User: Which surface of this Stomatobaculum shikimate kinase does the minibinder cover?

Target: MSVDATSAAVRHRLKQHLFLIGFMGSGKSTVASTLSAALGLPALDSDACLEQELGCSIADFFSREGEQAFRDRETEFLRNLRGQSPCLISCGGGMALRSENRALMRLLGPVIYLTATPETVFSRIGTDTARPLLKDKKTPADIAAMMQARLPLYEDAASLKIATDHLSPAEITNELIRLLQPFLSGDESR

Starting binder: DPDDRIYRLRLRFDRAGRLLSARLRAPDGEVEEAEGPRADELLERLIEGSGRLRRFYEALRRVEEVDAEIDRETMRILTADVKLHPPAQ

Structure prediction before any mutation:
Amino acid sequence: MSVDATSAAVRHRLKQHLFLIGFMGSGKSTVASTLSAALGLPALDSDACLEQELGCSIADFFSREGEQAFRDRETEFLRNLRGQSPCLISCGGGMALRSENRALMRLLGPVIYLTATPETVFSRIGTDTARPLLKDKKTPADIAAMMQARLPLYEDAASLKIATDHLSPAEITNELIRLLQPFLSGDESR
Amino acid sequence: DPDDRIYRLRLRFDRAGRLLSARLRAPDGEVEEAEGPRADELLERLIEGSGRLRRFYEALRRVEEVDAEIDRETMRILTADVKLHPPAQ
Repeated sequence: MSVDATSAAVRHRLKQHLFLIGFMGSGKSTVASTLSAALGLPALDSDACLEQELGCSIADFFSREGEQAFRDRETEFLRNLRGQSPCLISCGGGMALRSENRALMRLLGPVIYLTATPETVFSRIGTDTARPLLKDKKTPADIAAMMQARLPLYEDAASLKIATDHLSPAEITNELIRLLQPFLSGDESR
Repeated sequence: DPDDRIYRLRLRFDRAGRLLSARLRAPDGEVEEAEGPRADELLERLIEGSGRLRRFYEALRRVEEVDAEIDRETMRILTADVKLHPPAQ
């Protein structure tokens, strides 16, 4: 079955949103773009949508209203997806931190966690010399320690967890189209 | 109790898509492990009554390893942790 025919089959059965979560360096934005094109599904970047709604950058909003106010807006973003036509949501890094948000995402559709090993993240972050946190990053173990507090929350949110190491966005997209089928609503096996 | 309602299934595959091993932990805590043809037999017993699980298994052709949680009552896949084979060198 060609990729186009498989994509069409998934599109026909897709009645819910799709969420992409993952750490920086996971390729989330690029996979969101390729998956959106393959499925014909509008893509939303949650941070971009929130900045547009707020009328300011997230950093400015944090300064004025605080982090918890921004987390409240993330929760409201998810609530407002109820009843809307299916979209592919590329989630900001904080979206999965609240248990309420994880429950809302699972209710609204499959949650895809794009992972990368600490070695891969270290390699991708190590090429970005503008980031202050790089001065403390000597090994993949340092990256793993930074990730450790957040991994259980992302894993709790995930319906489907897939490693992106050594794979192109196109390759990941093709596998996601195949792997999403058992998570779609309206399973005929019953 | 969620553990009482979950099968935990681990499958490993070669690059040709052949099942190398299967490990199944039933909700009662019993573990069955198998390799080669015995792994095929274990998996066929698990998916015998479920088109959803058979379709899931058929989607794993390029997978190196999957670790899945399956609801005992509905046989729905609740979570899947998938590792794909790296590109061939």

Advisor: It covers an exposed strand edge near the target's C-terminus, along with the neighbouring loop and helix. All structures and binding effects here come from computational prediction, not measurement. Each variant is compared with the reference, meaning the best design so far.

User: Binder L84, on the strand that pairs with the target, rests against target I162, L167 and E175. What does L84E do?

Advisor: It is expected to hurt badly, and no reliable binding arrangement emerges. Glutamate probably fits poorly beside hydrophobic side chains and the like charge of E175.

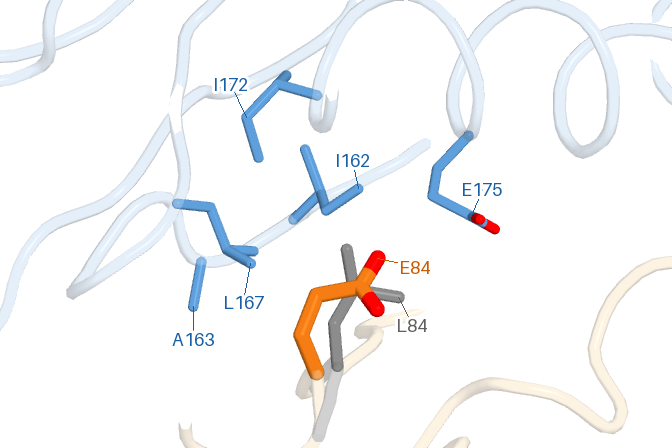
L84E is overlaid on the reference pose, with the old side chain gray, the new one orange, and target I162, A163, L167, I172 and E175 blue. Dashes in these pictures mark polar contacts in a single prediction; some don't hold up in repeat predictions, and the text doesn't count them.

User: Binder loop residue R62 lies against target E175. What about R62I?

Advisor: Predicted affinity falls sharply, leaving the binder's placement uncertain. A short, branched hydrocarbon presumably cannot replace a long, positive side chain beside an acidic surface.

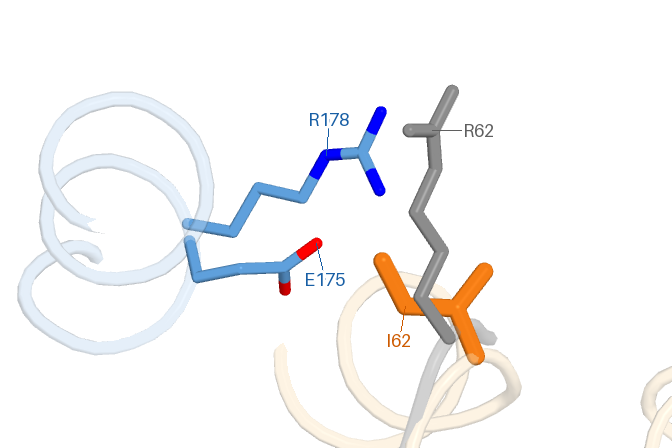
R62I is shown with target E175 and R178.

User: On the binder strand, D81 forms a salt bridge with target K161. How does D81H fare?

Advisor: It is expected to be a weaker binder. Histidine still touches K161, but the salt bridge is gone, which likely explains the loss.

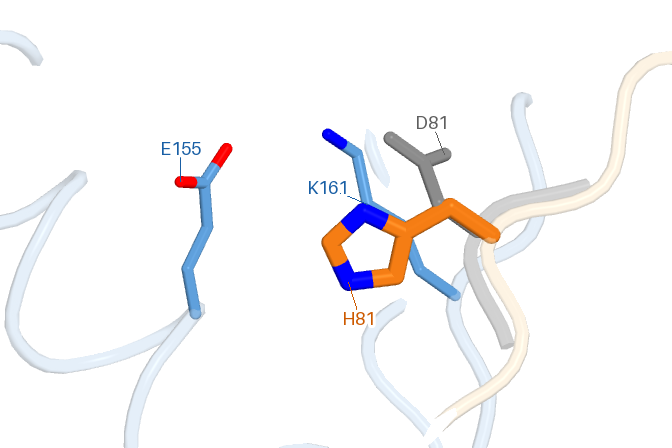
D81H is shown with target E155 and K161.

User: A59, in the binder's second helix, contacts target L179. What happens with A59L?

Advisor: The substitution is predicted to be strongly deleterious. There is no dependable complex to inspect, but leucine may be too bulky where the helices meet.

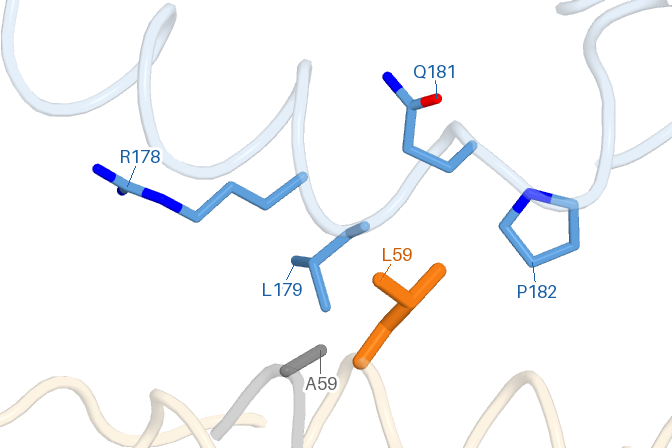
A59L appears beside target R178, L179, Q181 and P182.

User: In the same helix, F56 sits against target P182. And F56L?

Advisor: Predicted affinity drops steeply, and the binder has no convincing placement. Aromatic rings stack well on proline, and leucine may lack the necessary reach and flat face.

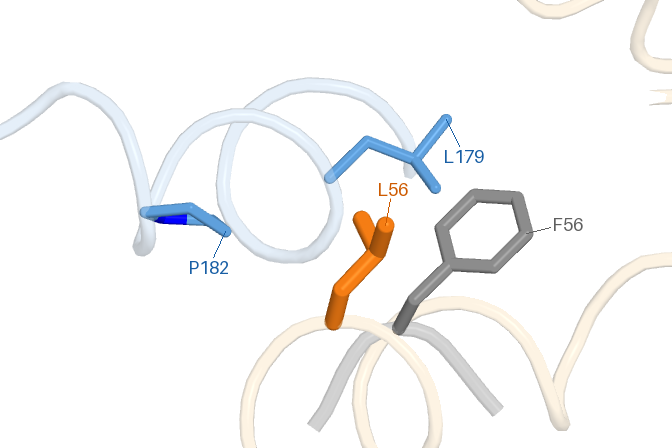
F56L appears with target L179 and P182.

User: The backbone of binder A80 hydrogen-bonds to the backbone of target S159 and K161. What does A80E do?

Advisor: It is predicted to be very harmful, with no trustworthy pose. Glutamate has the same backbone groups, so the likely trouble is its larger, charged side chain crowding the paired strands.

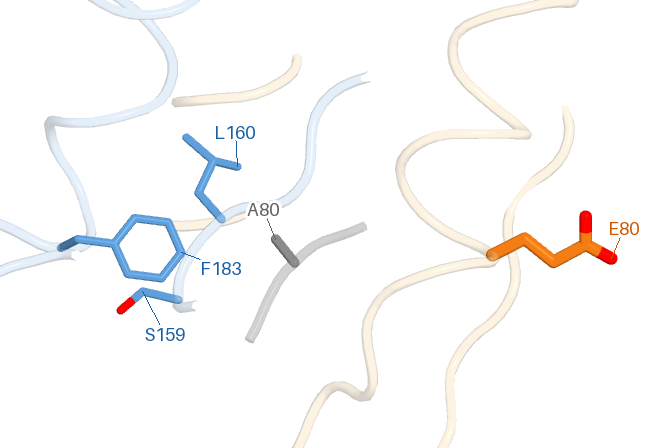
A80E is overlaid on the reference pose near target S159, L160 and F183.

User: Its neighbour T79 only grazes target R106, A158 and S159. What about T79L?

Advisor: This is expected to help, and the variant becomes the reference. Leucine packs against target A158 and K161, while binder R52 gains contact with target E188. The longer hydrophobic side chain plausibly covers the lysine's hydrocarbon stem better.

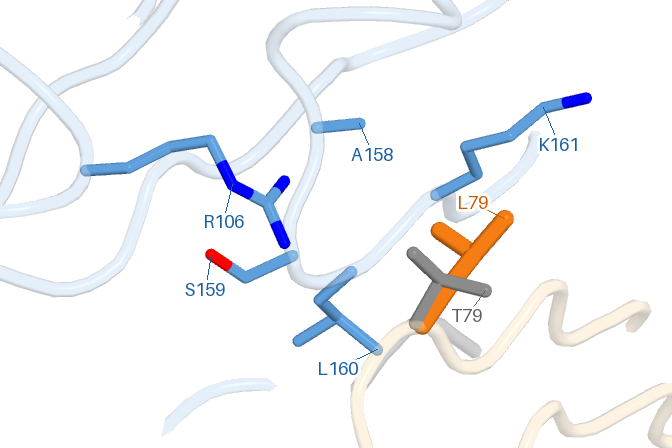
T79L is shown with target R106, A158, S159, L160 and K161.

User: Binder I77, in a loop, leans on target F183. How does I77T compare?

Advisor: It is expected to be a much weaker binder, and its docking is unresolved. Smaller, polar threonine probably makes a poor partner for the phenyl ring.

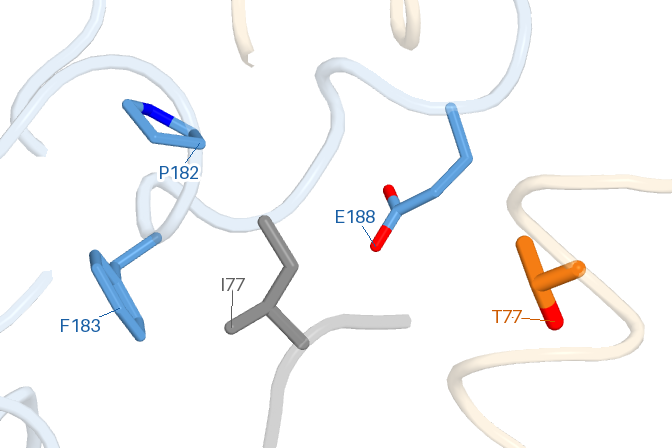
I77T is superimposed on the reference pose beside target P182, F183 and E188.

User: Binder loop residue L60 just brushes target L179. What follows from L60V?

Advisor: Predicted affinity falls a long way, with no reliable complex. So marginal a contact does not explain this, though leucine might support the binder's own fold.

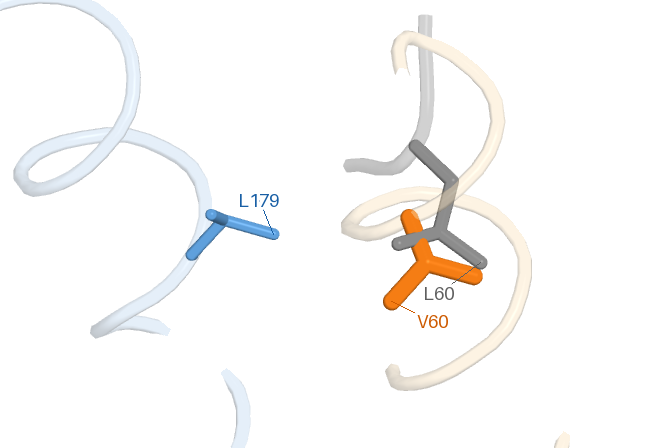
L60V is overlaid on the reference pose with target L179.

User: Binder L84 still meets target I162, L167 and E175. What about L84R?

Advisor: It is predicted to be highly deleterious, and the binder cannot be placed with confidence. Both charges fare poorly here, suggesting that this patch prefers an uncharged, largely hydrophobic partner.

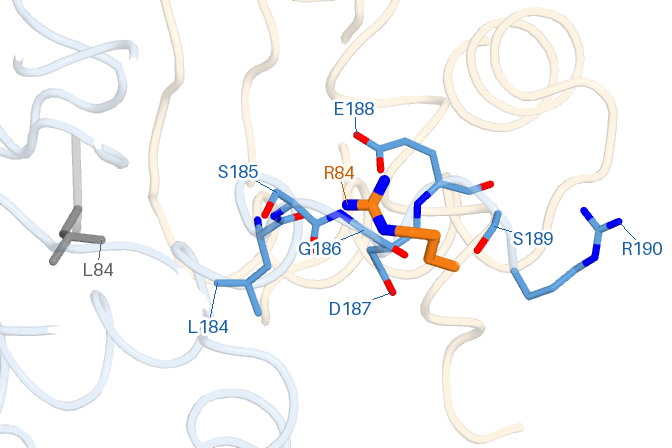
L84R is overlaid on the reference pose, with target residues L184 through R190 drawn.

User: R52, in the binder's second helix, touches target E188 and forms a salt bridge with it. What does R52Y do?

Advisor: It is expected to hurt severely, and no credible pose remains. Tyrosine cannot keep the salt bridge, and its rigid ring may fit poorly, but this variant cannot separate those effects.

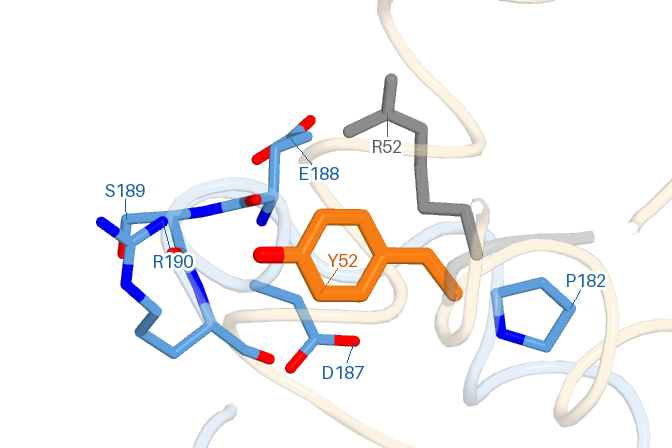
R52Y is superimposed on the reference pose with target P182 and D187 through R190.

User: Binder A59 now contacts target R178 as well as L179. How does A59N fare?

Advisor: Predicted affinity falls greatly. Asparagine only skims target R178 and Q181, and binder R55 loses its salt bridge to target D187. Together with A59L, this suggests little room for anything larger than alanine, whether polar or hydrophobic.

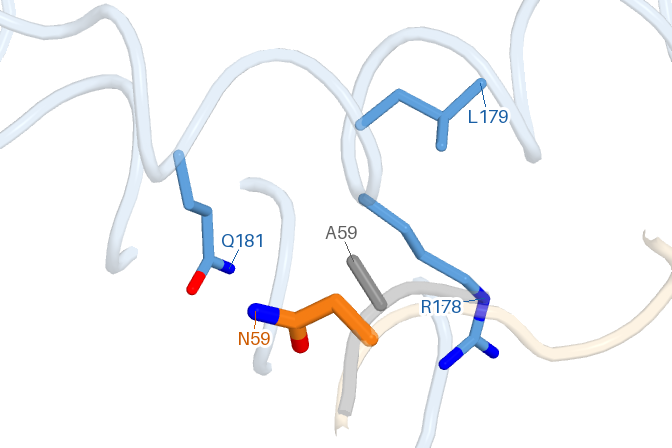
A59N appears with target R178, L179 and Q181.

User: Back at binder R52, paired with target E188, what about R52Q?

Advisor: It is predicted to be beneficial, so the reference now carries R52Q/T79L. Glutamine rests on target P182 and hydrogen-bonds to its backbone. Elsewhere, binder F56 reaches target F183, binder L79 reaches target L160, and binder V82 gains a backbone hydrogen bond with target A163. The salt bridge thus looks dispensable, and tyrosine's problem was more likely its shape.

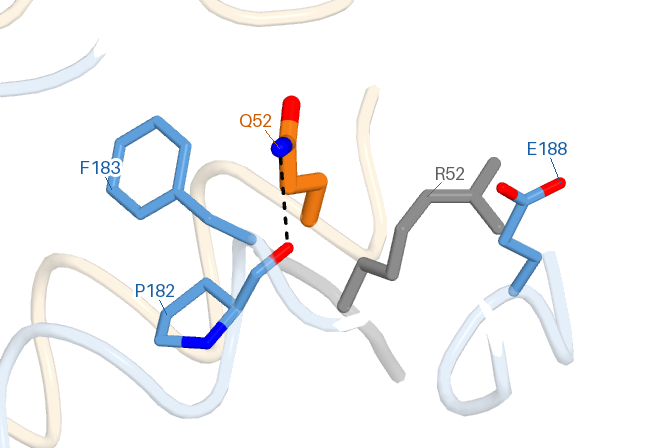
R52Q is shown with target P182, F183 and E188.

User: Binder R62 now lies along target E171 and E175, with a salt bridge to E171. What happens with R62Y?

Advisor: The substitution is predicted to be very harmful, leaving the binding mode unclear. As with isoleucine, removing the positive charge beside these glutamates is the probable cause.

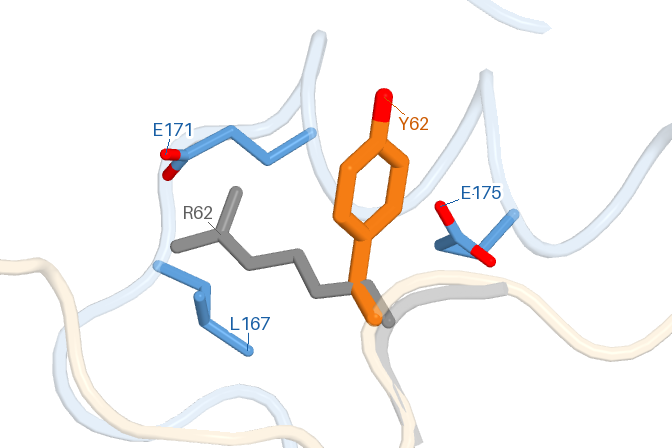
R62Y is overlaid on the reference pose near target L167, E171 and E175.

User: I47, in the binder's first helix, has no consistent contact with the target. And I47F?

Advisor: It is predicted to be neutral and is not carried forward. Phenylalanine makes no consistent contact either. Binder G51 and R55 gain hydrogen bonds to the target's tail, and binder P87 meets target H166. Losses elsewhere, including the bond between binder V82 and target A163, may offset these gains.

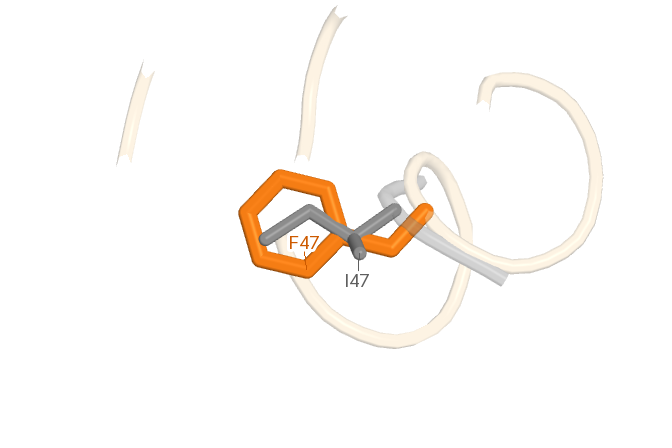
I47F is shown with no target residue near enough to draw.

User: With binder L84 against target I162, L167 and E175, what does L84Y do?

Advisor: Predicted affinity rises, making this the reference. Tyrosine keeps the contacts with L167 and E175 and adds a hydrogen bond to E175. Binder V82 shifts from target L179 to I162, binder F56 and K83 gain target L160 and A163 respectively, and binder P87 leaves target L167. Unlike glutamate or arginine, tyrosine offers an uncharged ring with a polar tip, which seems to suit this mixed surface.

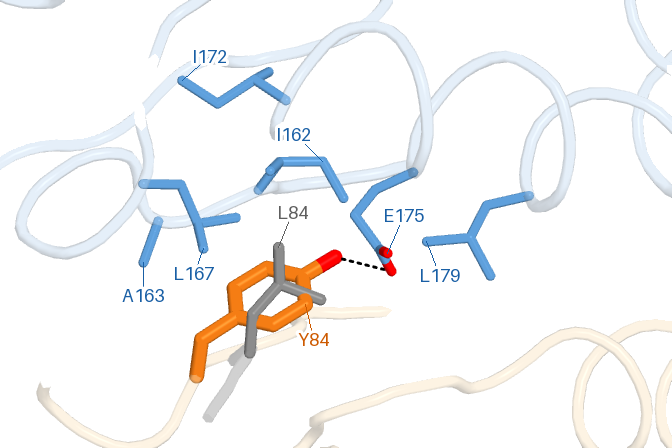
L84Y appears with target I162, A163, L167, I172, E175 and L179.

User: Which design comes out best overall?

Advisor: The R52Q/T79L/L84Y variant, which is expected to be a far stronger binder than the start.

Its sequence: DPDDRIYRLRLRFDRAGRLLSARLRAPDGEVEEAEGPRADELLERLIEGSGQLRRFYEALRRVEEVDAEIDRETMRILLADVKYHPPAQ

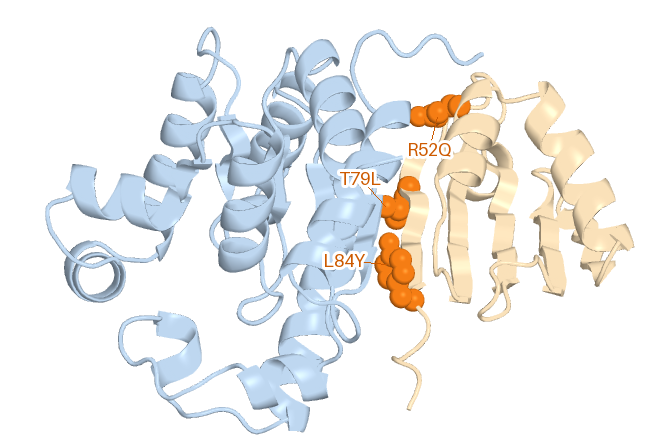
The final complex shows the target in pale blue and the binder in pale orange, with the R52Q/T79L/L84Y side chains as orange spheres.

User: What does this target want from a binder?

Advisor: The predictions favor a binder strand whose A80 and V82 pair with the backbone of target S159, K161 and A163. Along that strand, they favor leucine at 79 and aspartate at 81 against target K161, and tyrosine at 84 against target L167 and E175.

Around the strand, the preferred binder residues are aromatic F56 and hydrophobic I77 over the target's P182 and F183 patch, glutamine at 52 for the backbone of target P182, small A59 against the target helix, and positive R62 near target E171.

The predictions argue against charge at binder position 84, glutamate at 80, extra bulk at 59, tyrosine at 52, and loss of the charges at 62 and 81. They also disfavor the smaller side chains tried at 56, 60 and 77, even though L60 hardly meets the target.